Side-chain swaps in a nanobody against a mycobacterial haemophore

The target, a haemophore haem-binding domain-containing protein from Mycobacteriaceae: MGSAFAGALAAAMLCGSAGTAAAAPAGCTAADLARVSASVATDTETYLTAHSDVNEFFTSLKTMPAEQVQSSVESYMDSHPQVHDDLKKIRQPRNDLQKRCNWSSDELPD

The starting binder, a nanobody (VHH): EVQLVESGGGVVQPGGSLRLSCVASRILGIIDLMAWYRQTPGNQRDWLATIVLDGSTYYADSVKGRFTVSRDNAKNTVYLQMNSLRPEDTALYYCRDGFDKYWGQGTLVTVSS

In silico complex, binder last:
Amino acid sequence: MGSAFAGALAAAMLCGSAGTAAAAPAGCTAADLARVSASVATDTETYLTAHSDVNEFFTSLKTMPAEQVQSSVESYMDSHPQVHDDLKKIRQPRNDLQKRCNWSSDELPD
Amino acid sequence: EVQLVESGGGVVQPGGSLRLSCVASRILGIIDLMAWYRQTPGNQRDWLATIVLDGSTYYADSVKGRFTVSRDNAKNTVYLQMNSLRPEDTALYYCRDGFDKYWGQGTLVTVSS
């Protein structure tokens, strides 16, 4: 009596947990995340190709002394606010998807 | 306003390990430009590690080989794995969003025997 009930309840609870996919809004699948992420990567590549000065800056990080990388990126964005805004806009669709689909890290354990 | 929340700090003996986490709040920025710093009283914040847009990582000489920065984009979380901790690593540890220029509140790491 006891072991059969325990086994069945455990299986039912695991099935119940899988129901999270049914609660997702439309357009919130793993494939949607992959598609949007790929689009953002493509748009980033297109942007860097069209703006050779930005591409050269980020390429230069590869050969820069490591201790200068962080300050150089921050200084670059300070002196190039349009680049900062452009990159932010290019990445916005992934941010929007994560927000709309409630994939916020607020729910993640530390 | 964006919040960055560090966690994982604590008291550990020399030679020990800790993993720090930095979680961005509900509005996602570009976390690909994230860095870890630490600060002792009366001093500037010292840069430790950076992870940039393409996933490349960079380390200060004082922590290279002992600390590892990593990123989980699905969780909006950046980690700092700290191994072989020394008393000199005792500090308040901050994450920084270098793209949007935000600081977290800090998490205290104490390495003492």
């Amino acid at each position: 009596m006891g072991s059969a009930f325990a086994g069945a309840l455990a299986a039912a609870m695991l099935c119940g947990s899988a129901g999270t996919a049914a609660a997702a809004p439309a357009g919130c699948t793993a494939a949607d995340l992959a598609r949007v992420s790929a689009s953002v990567a493509t748009d980033t590549e297109t942007y860097l190709t069209a703006h050779s000065d930005v591409n050269e800056f980020f390429t230069s990080l590869k050969t820069m002394p490591a201790e200068q990388v962080q300050s150089s990126v921050e200084s670059y964005m300070d002196s190039h606010p349009q680049v900062h805004d452009d990159l932010k806009k290019i990445r916005q669709p992934r941010n929007d998807l994560q927000k709309r689909c409630n994939w916020s890290s607020d729910e993640l354990p530390d | 306003e964006v919040q960055l929340v560090e966690s994982g700090g604590g008291v550990v003996q020399p030679g020990g390990s800790l993993r720090l986490s930095c979680v961005a709040s509900r509005i996602l920025g570009i976390i690909d430009l994230m860095a870890w710093y630490r600060q002792t009283p009366g001093n500037q914040r010292d840069w430790l590690a950076t992870i940039v847009l393409d996933g490349s990582t960079y380390y200060a000489d004082s922590v290279k080989g002992r600390f590892t920065v990593s990123r989980d984009n699905a969780k909006n979380t950046v980690y700092l794995q700290m191994n072989s901790l020394r008393p000199e690593d005792t500090a308040l540890y901050y994450c920084r969003d270098g793209f949007d220029k935000y600081w977290g509140q800090g998490t205290l790491v104490t390495v003492s025997s």

The site is mostly helical and mixes hydrophobic patches with charged side chains. The binder's CDR1, CDR2 and nearby framework gather around target Ala66, Val69, Gln70 and Val73, while Phe99 of CDR3 lies against target Met77, His84, Leu87 and Lys88. Salt bridges join binder Asp32, Asp54, Arg96 and Lys101 to target Arg91, Lys62, Glu74 and Asp78, respectively.

Numbering runs sequentially along each chain and follows no antibody scheme. All structures and outcomes here are computed, not measured. Each variant is built on, and compared with, the best design so far, called the incumbent.

The first variant puts leucine in place of Ile31 in CDR1. According to the prediction, this makes the binder better at holding the target. Neither residue keeps a steady contact with the target, and elsewhere binder Tyr37 and Arg96 stop packing against target Gln70 and Glu74, so the contacts do not explain the gain. This variant becomes the incumbent.

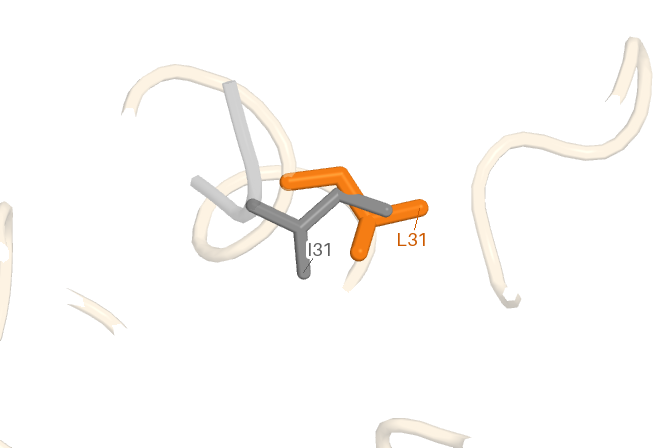
Leucine in place of binder Ile31, with the old side chain gray and the new one orange; target residues, blue in close-ups, are too distant to appear here. These views use one predicted model apiece and draw its polar contacts as dashes; the discussion ignores those that don't recur across predictions.

With leucine in place of Thr50 in CDR2, the binder is expected to bind far less avidly than the incumbent. Thr50 hydrogen-bonds to target Gln70, whereas the variant cannot be placed reliably on the target. Leucine is larger and has no hydroxyl, so it may both crowd the site and leave a polar partner unsatisfied. Thr50 stays.

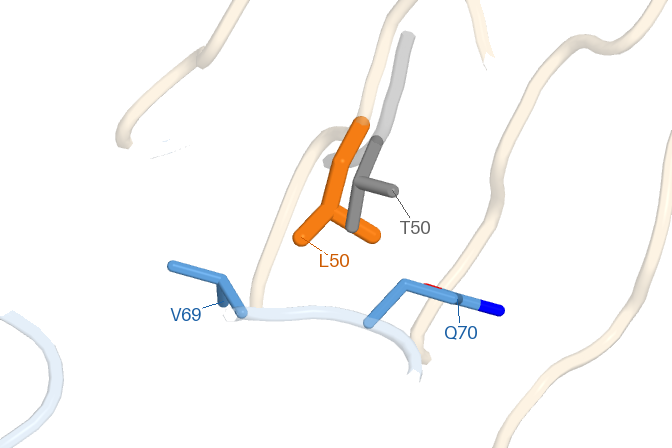
Leucine in place of binder Thr50, beside target Val69 and Gln70.

Glycine in place of Ala35 in CDR1 gives a computed outcome that is about flat for binding. The alanine methyl group rests against target Gln70, which glycine only grazes. That small contact seems to be worth little, and the incumbent keeps its alanine.

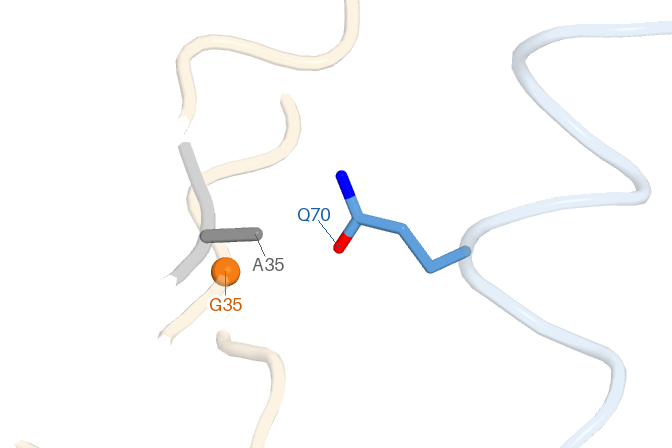
Glycine in place of binder Ala35, beside target Gln70.

The next variant combines phenylalanine in place of Leu28, serine in place of Thr50, leucine in place of Arg96 and threonine in place of Lys101. The prediction makes it far worse at holding the target, and no trustworthy complex emerges. In the incumbent, Leu28 brushes target Arg94, Thr50 bonds to Gln70, and Arg96 and Lys101 pair with Glu74 and Asp78. Removing both positive charges opposite this acidic patch is a plausible cause, but the swaps cannot be judged separately here. None is kept.

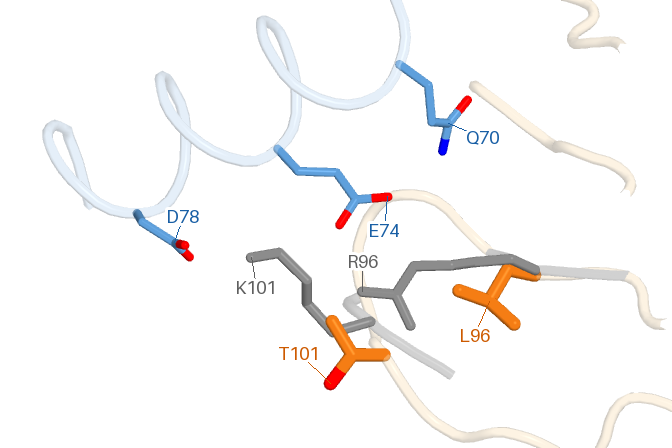
Threonine in place of binder Lys101 and leucine in place of Arg96, laid onto the earlier pose with target Gln70, Glu74 and Asp78.

A binder with serine in place of Gly29, methionine in place of Leu33, valine in place of Tyr58 and histidine in place of Lys101 is predicted to bind much less avidly than the incumbent. Gly29 only skims target Arg94, but Leu33 lies against Gln70 and Val73, Tyr58 covers Ala66 and Val69, and Lys101 pairs with Asp78. The variant finds no dependable binding position. Valine's short reach and histidine's usual lack of charge could both contribute, and the whole set is dropped.

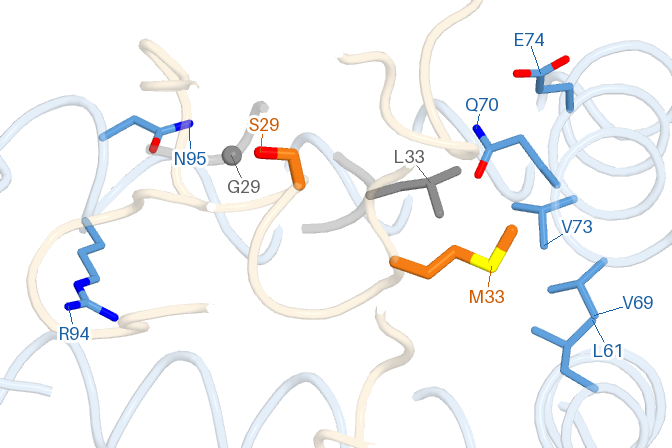
Methionine in place of binder Leu33 and serine in place of Gly29, with target residues including Gln70, Val73 and Arg94.

Arginine in place of Tyr58 in CDR2 is computed to be negative for binding. Arginine still reaches target Ala66 and Val69 and adds a hydrogen bond to the Leu61 backbone, but binder Ser56 loses its bond to target Lys62. In this setting, the new bond apparently does not repay the loss of that interaction and of the aromatic ring. The incumbent stands.

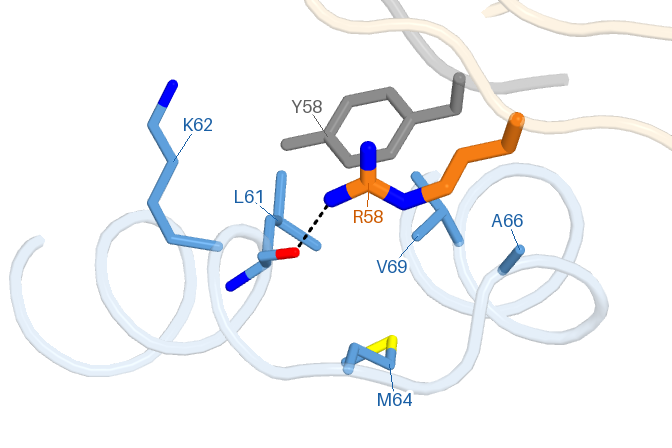
Arginine in place of binder Tyr58, among target Leu61, Lys62, Met64, Ala66 and Val69.

According to the prediction, phenylalanine in place of Gly29 in CDR1 weakens the binder's hold. The ring settles against target Arg94, which glycine hardly reaches, so the contacts alone do not account for the decline. Glycine permits backbone shapes that other residues resist, and the loop may rely on that freedom. Gly29 remains.

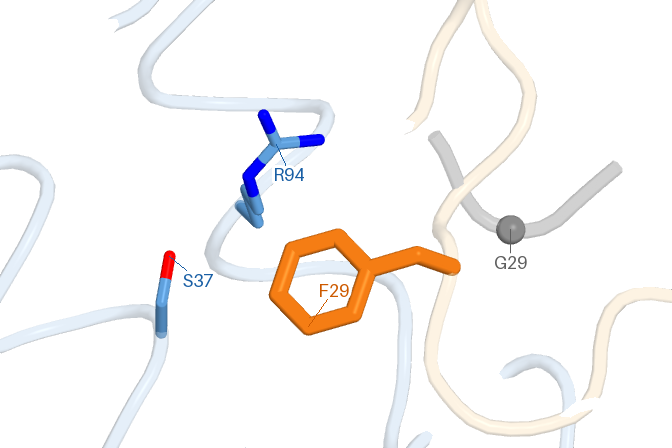
Phenylalanine in place of binder Gly29, near target Ser37 and Arg94, with the old binder laid onto the new pose.

The binder with only phenylalanine in place of Leu28 in CDR1 is expected to bind about as avidly as the incumbent. A glancing contact with target Arg94 gives way to equally faint ones with Arg91 and Asn95. Elsewhere, binder Lys75 meets target Ser105, while binder Asp72 comes near the like-charged target Asp110. These changes may offset each other, and the swap is not adopted.

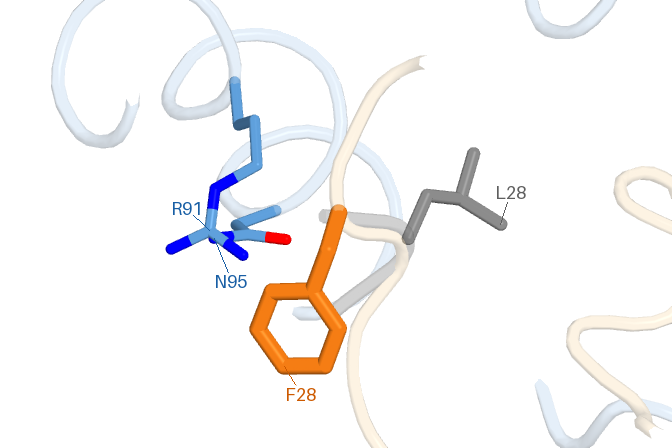
Phenylalanine in place of binder Leu28, near target Arg91 and Asn95, with the old binder laid onto the new pose.

Another variant carries leucine in place of Arg26, glutamine in place of Gly29, phenylalanine in place of Met34 and lysine in place of Arg96. Its computed outcome is negative for binding. Positions 26 and 34 remain marginal to the interface, and Lys96 preserves the salt bridge to target Glu74. Gln29 even gains hydrogen bonds to target Arg91 and Asn95, so the contacts leave the result unexplained. Losing Gly29 may again be costly, though any of the swaps could be responsible. All are discarded.

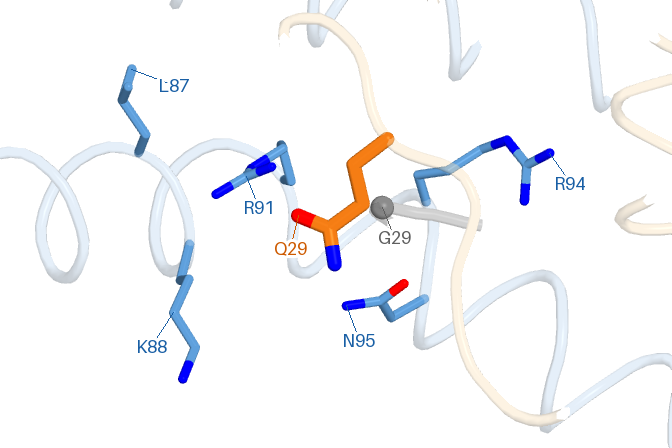
Glutamine in place of binder Gly29, with target residues including Arg91, Arg94 and Asn95.

Valine in place of Asp100 in CDR3 leaves the binder, by prediction, far worse at holding the target. In the incumbent, the aspartate hydrogen-bonds to target His84 and forms a salt bridge with Lys88. Valine can do neither, which may be why the variant has no convincing bound arrangement. Asp100 is retained.

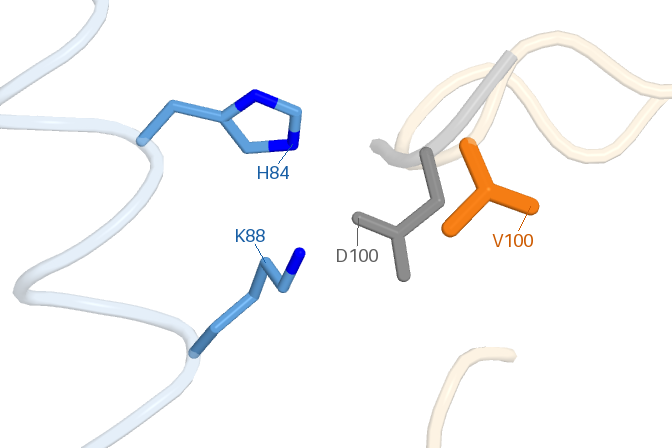
Valine in place of binder Asp100, beside target His84 and Lys88.

With proline in place of Ile27 in CDR1, the binder is predicted to bind about as avidly as the incumbent. Proline keeps isoleucine's contact with target Asn95 and also meets Gln98. The loop seems to accept the rigid ring without benefiting from it, and the incumbent is unchanged.

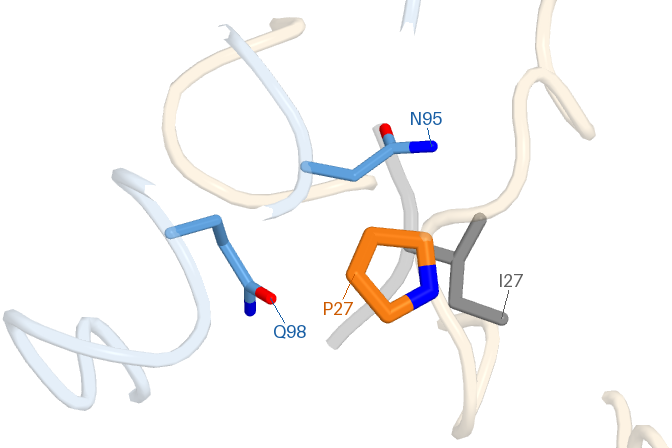
Proline in place of binder Ile27, beside target Asn95 and Gln98.

Tyrosine in place of Asp100 is computed to be negative for binding. The ring leans on target Lys88, but the salt bridge to that lysine and the hydrogen bond to His84 are gone. Taken with the valine result, this suggests that packing only partly substitutes for a carboxylate here. The aspartate stays.

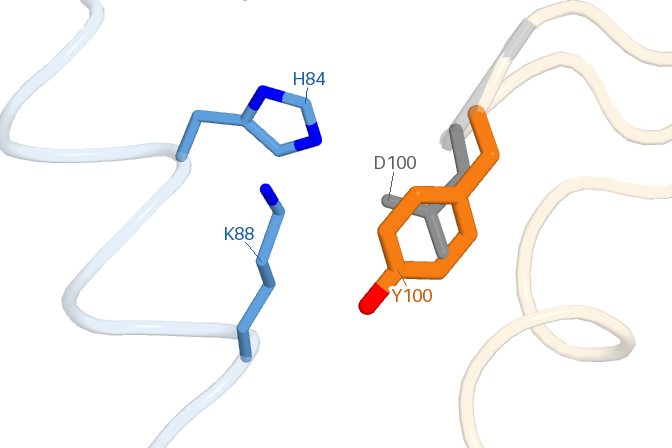
Tyrosine in place of binder Asp100, beside target His84 and Lys88.

According to the prediction, glycine in place of Lys101 in CDR3 makes the binder much worse at holding the target. The swap removes the side chain that pairs with target Asp78, and the binder's placement becomes uncertain. That charge pair probably matters, although glycine could also loosen the loop. Both earlier variants lacking this lysine fare very poorly too, and it is kept.

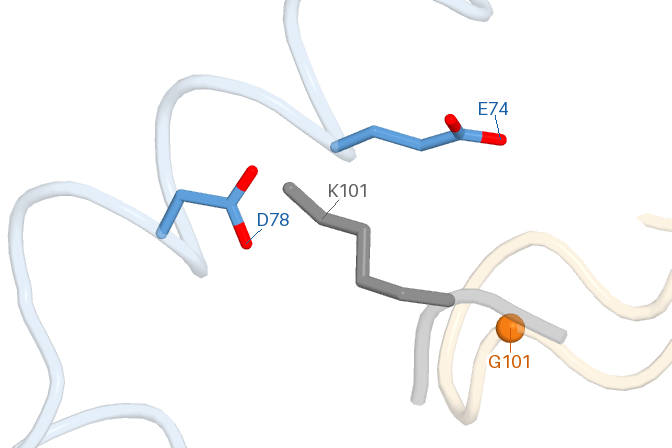
Glycine in place of binder Lys101, near target Glu74 and Asp78.

The binder with glycine in place of Asp32, tyrosine in place of Leu33, threonine in place of Ser56 and arginine in place of Gly98 is expected to bind far less avidly than the incumbent. Before the swaps, Asp32 pairs with target Arg91, Leu33 rests on Gln70 and Val73, Ser56 bonds to Lys62, and Gly98 skirts Gln70 and Glu74. Afterwards there is no reliable complex to inspect. A lost salt bridge and added bulk near Gln70 are both possible causes. Nothing carries forward.

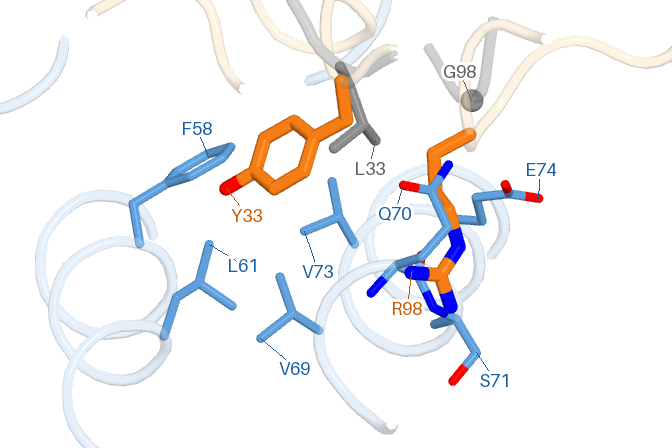
Tyrosine in place of binder Leu33 and arginine in place of Gly98, laid onto the earlier pose with target residues including Gln70, Val73 and Glu74.

For valine in place of Ala35, the computed outcome is strongly negative for binding. Alanine fits against target Gln70, but with valine the binder has no well-defined seat. Since glycine is tolerated, the likely constraint is space, with too little room for a branched side chain. Ala35 remains.

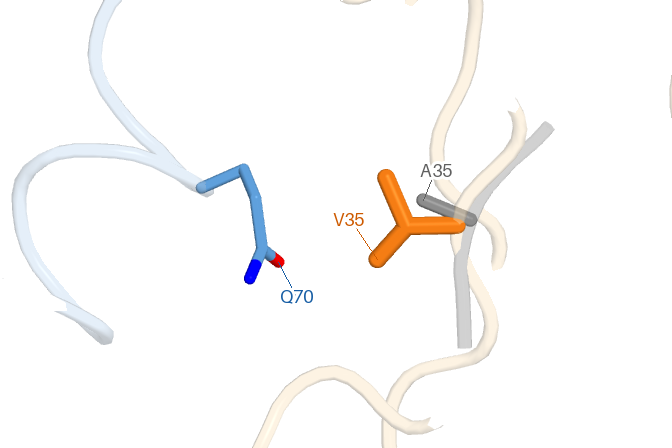
Valine in place of binder Ala35, beside target Gln70.

Methionine in place of Leu33 in CDR1, now on its own, is predicted to make the binder worse at holding the target. It maintains the contact with target Val73 but gives up the one with Gln70. A longer, more flexible chain may fit this spot less snugly, and the swap is set aside.

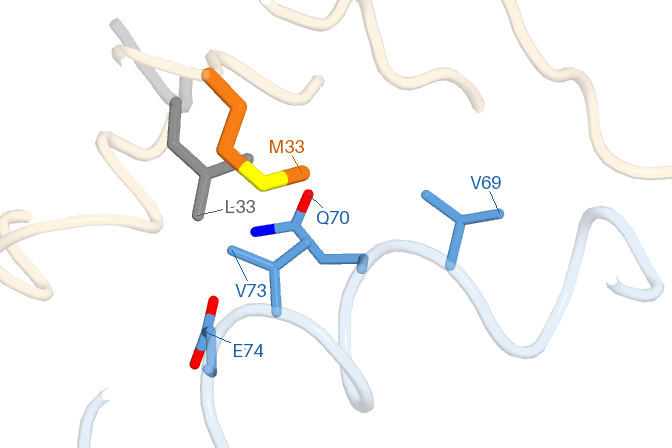
Methionine in place of binder Leu33, among target Val69, Gln70, Val73 and Glu74.

The binder with phenylalanine in place of Leu28, proline in place of Leu33, tyrosine in place of Val52 and arginine in place of Tyr58 is expected to bind more avidly than the incumbent. It shifts on the target. Where Leu33 meets target Gln70 and Val73, Pro33 nestles against Leu61 and Val69 and bonds to Gln70 through its backbone. Tyr52 covers target Lys62 and Val69, whereas valine scarcely reaches Val69. Arg58 retains only the Ala66 contact, and Phe28 has no lasting partner.

Binder Thr50 also moves its hydrogen bond from target Gln70 to the Ala66 backbone, and Gln70 loses its packing with binder Trp47 while gaining it with Arg96. Alone, Phe28 is neutral and Arg58 unfavorable, so Pro33, Tyr52 or the combination may be responsible, but no variant separates them. All four swaps enter the new incumbent.

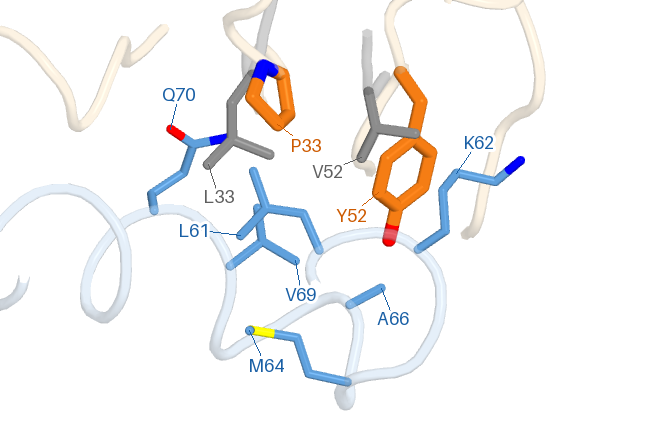
Proline in place of binder Leu33 and tyrosine in place of Val52, near target residues including Leu61, Lys62, Val69 and Gln70, with the old binder laid onto the new pose.

Tyrosine in place of Ile27 is computed to be positive for binding against this incumbent. The backbone hydrogen bond to target Asn95 persists, while the side-chain packing moves from Asn95 to Val40 and Arg94. In the framework, Ala24 and Ala74 gain backbone hydrogen bonds to target Gln98 and Arg94, and Tyr37 again meets Gln70. The large ring probably reaches nonpolar surface that isoleucine and proline miss, including the arginine's hydrocarbon stem. The swap is kept.

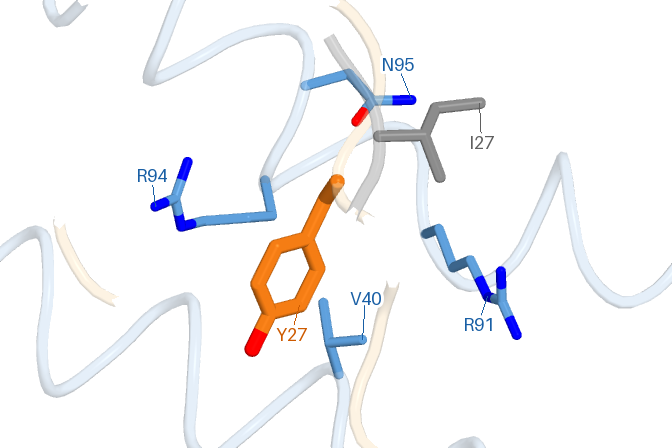
Tyrosine in place of binder Ile27, among target Val40, Arg91, Arg94 and Asn95.

This variant is the best overall, with a confidently modelled interface and far better predicted binding than the start. It carries Tyr27, Phe28, Leu31, Pro33, Tyr52 and Arg58. Leu31, which has no steady partner when introduced, now lies against target Thr44, Leu48 and Phe58.

Its sequence: EVQLVESGGGVVQPGGSLRLSCVASRYFGILDPMAWYRQTPGNQRDWLATIYLDGSTRYADSVKGRFTVSRDNAKNTVYLQMNSLRPEDTALYYCRDGFDKYWGQGTLVTVSS

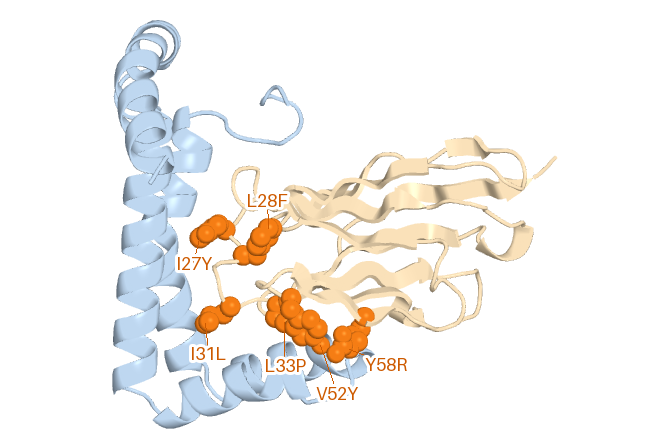
The whole final complex, with the target pale blue, the binder pale orange and the side chains that differ from the start as orange spheres.

Against this target, the predictions favor a close fit around its Gln70, flanked by hydrophobic packing and matched charges. Near Gln70, that means alanine or glycine at binder position 35 and a small hydrogen-bonding threonine at 50. Proline at 33 and tyrosine at 52 are favored as part of a set with Phe28 and Arg58. In CDR1, tyrosine at 27 and leucine at 31 each help as single swaps, and glycine is preferred at 29.

The favored CDR3 keeps positive side chains at 96 and 101, facing target Glu74 and Asp78. Aspartate at 100 outperforms both replacements, although it shows no steady contact in the final complex. Binder Phe99 supplies broad packing, and Asp32 and Asp54 pair with target Arg91 and Lys62, but none of these is tested alone. The predictions argue against valine at 35, leucine at 50, methionine at 33, a bulky residue at 29, arginine at 58 by itself, and removing the charge at 100 or 101.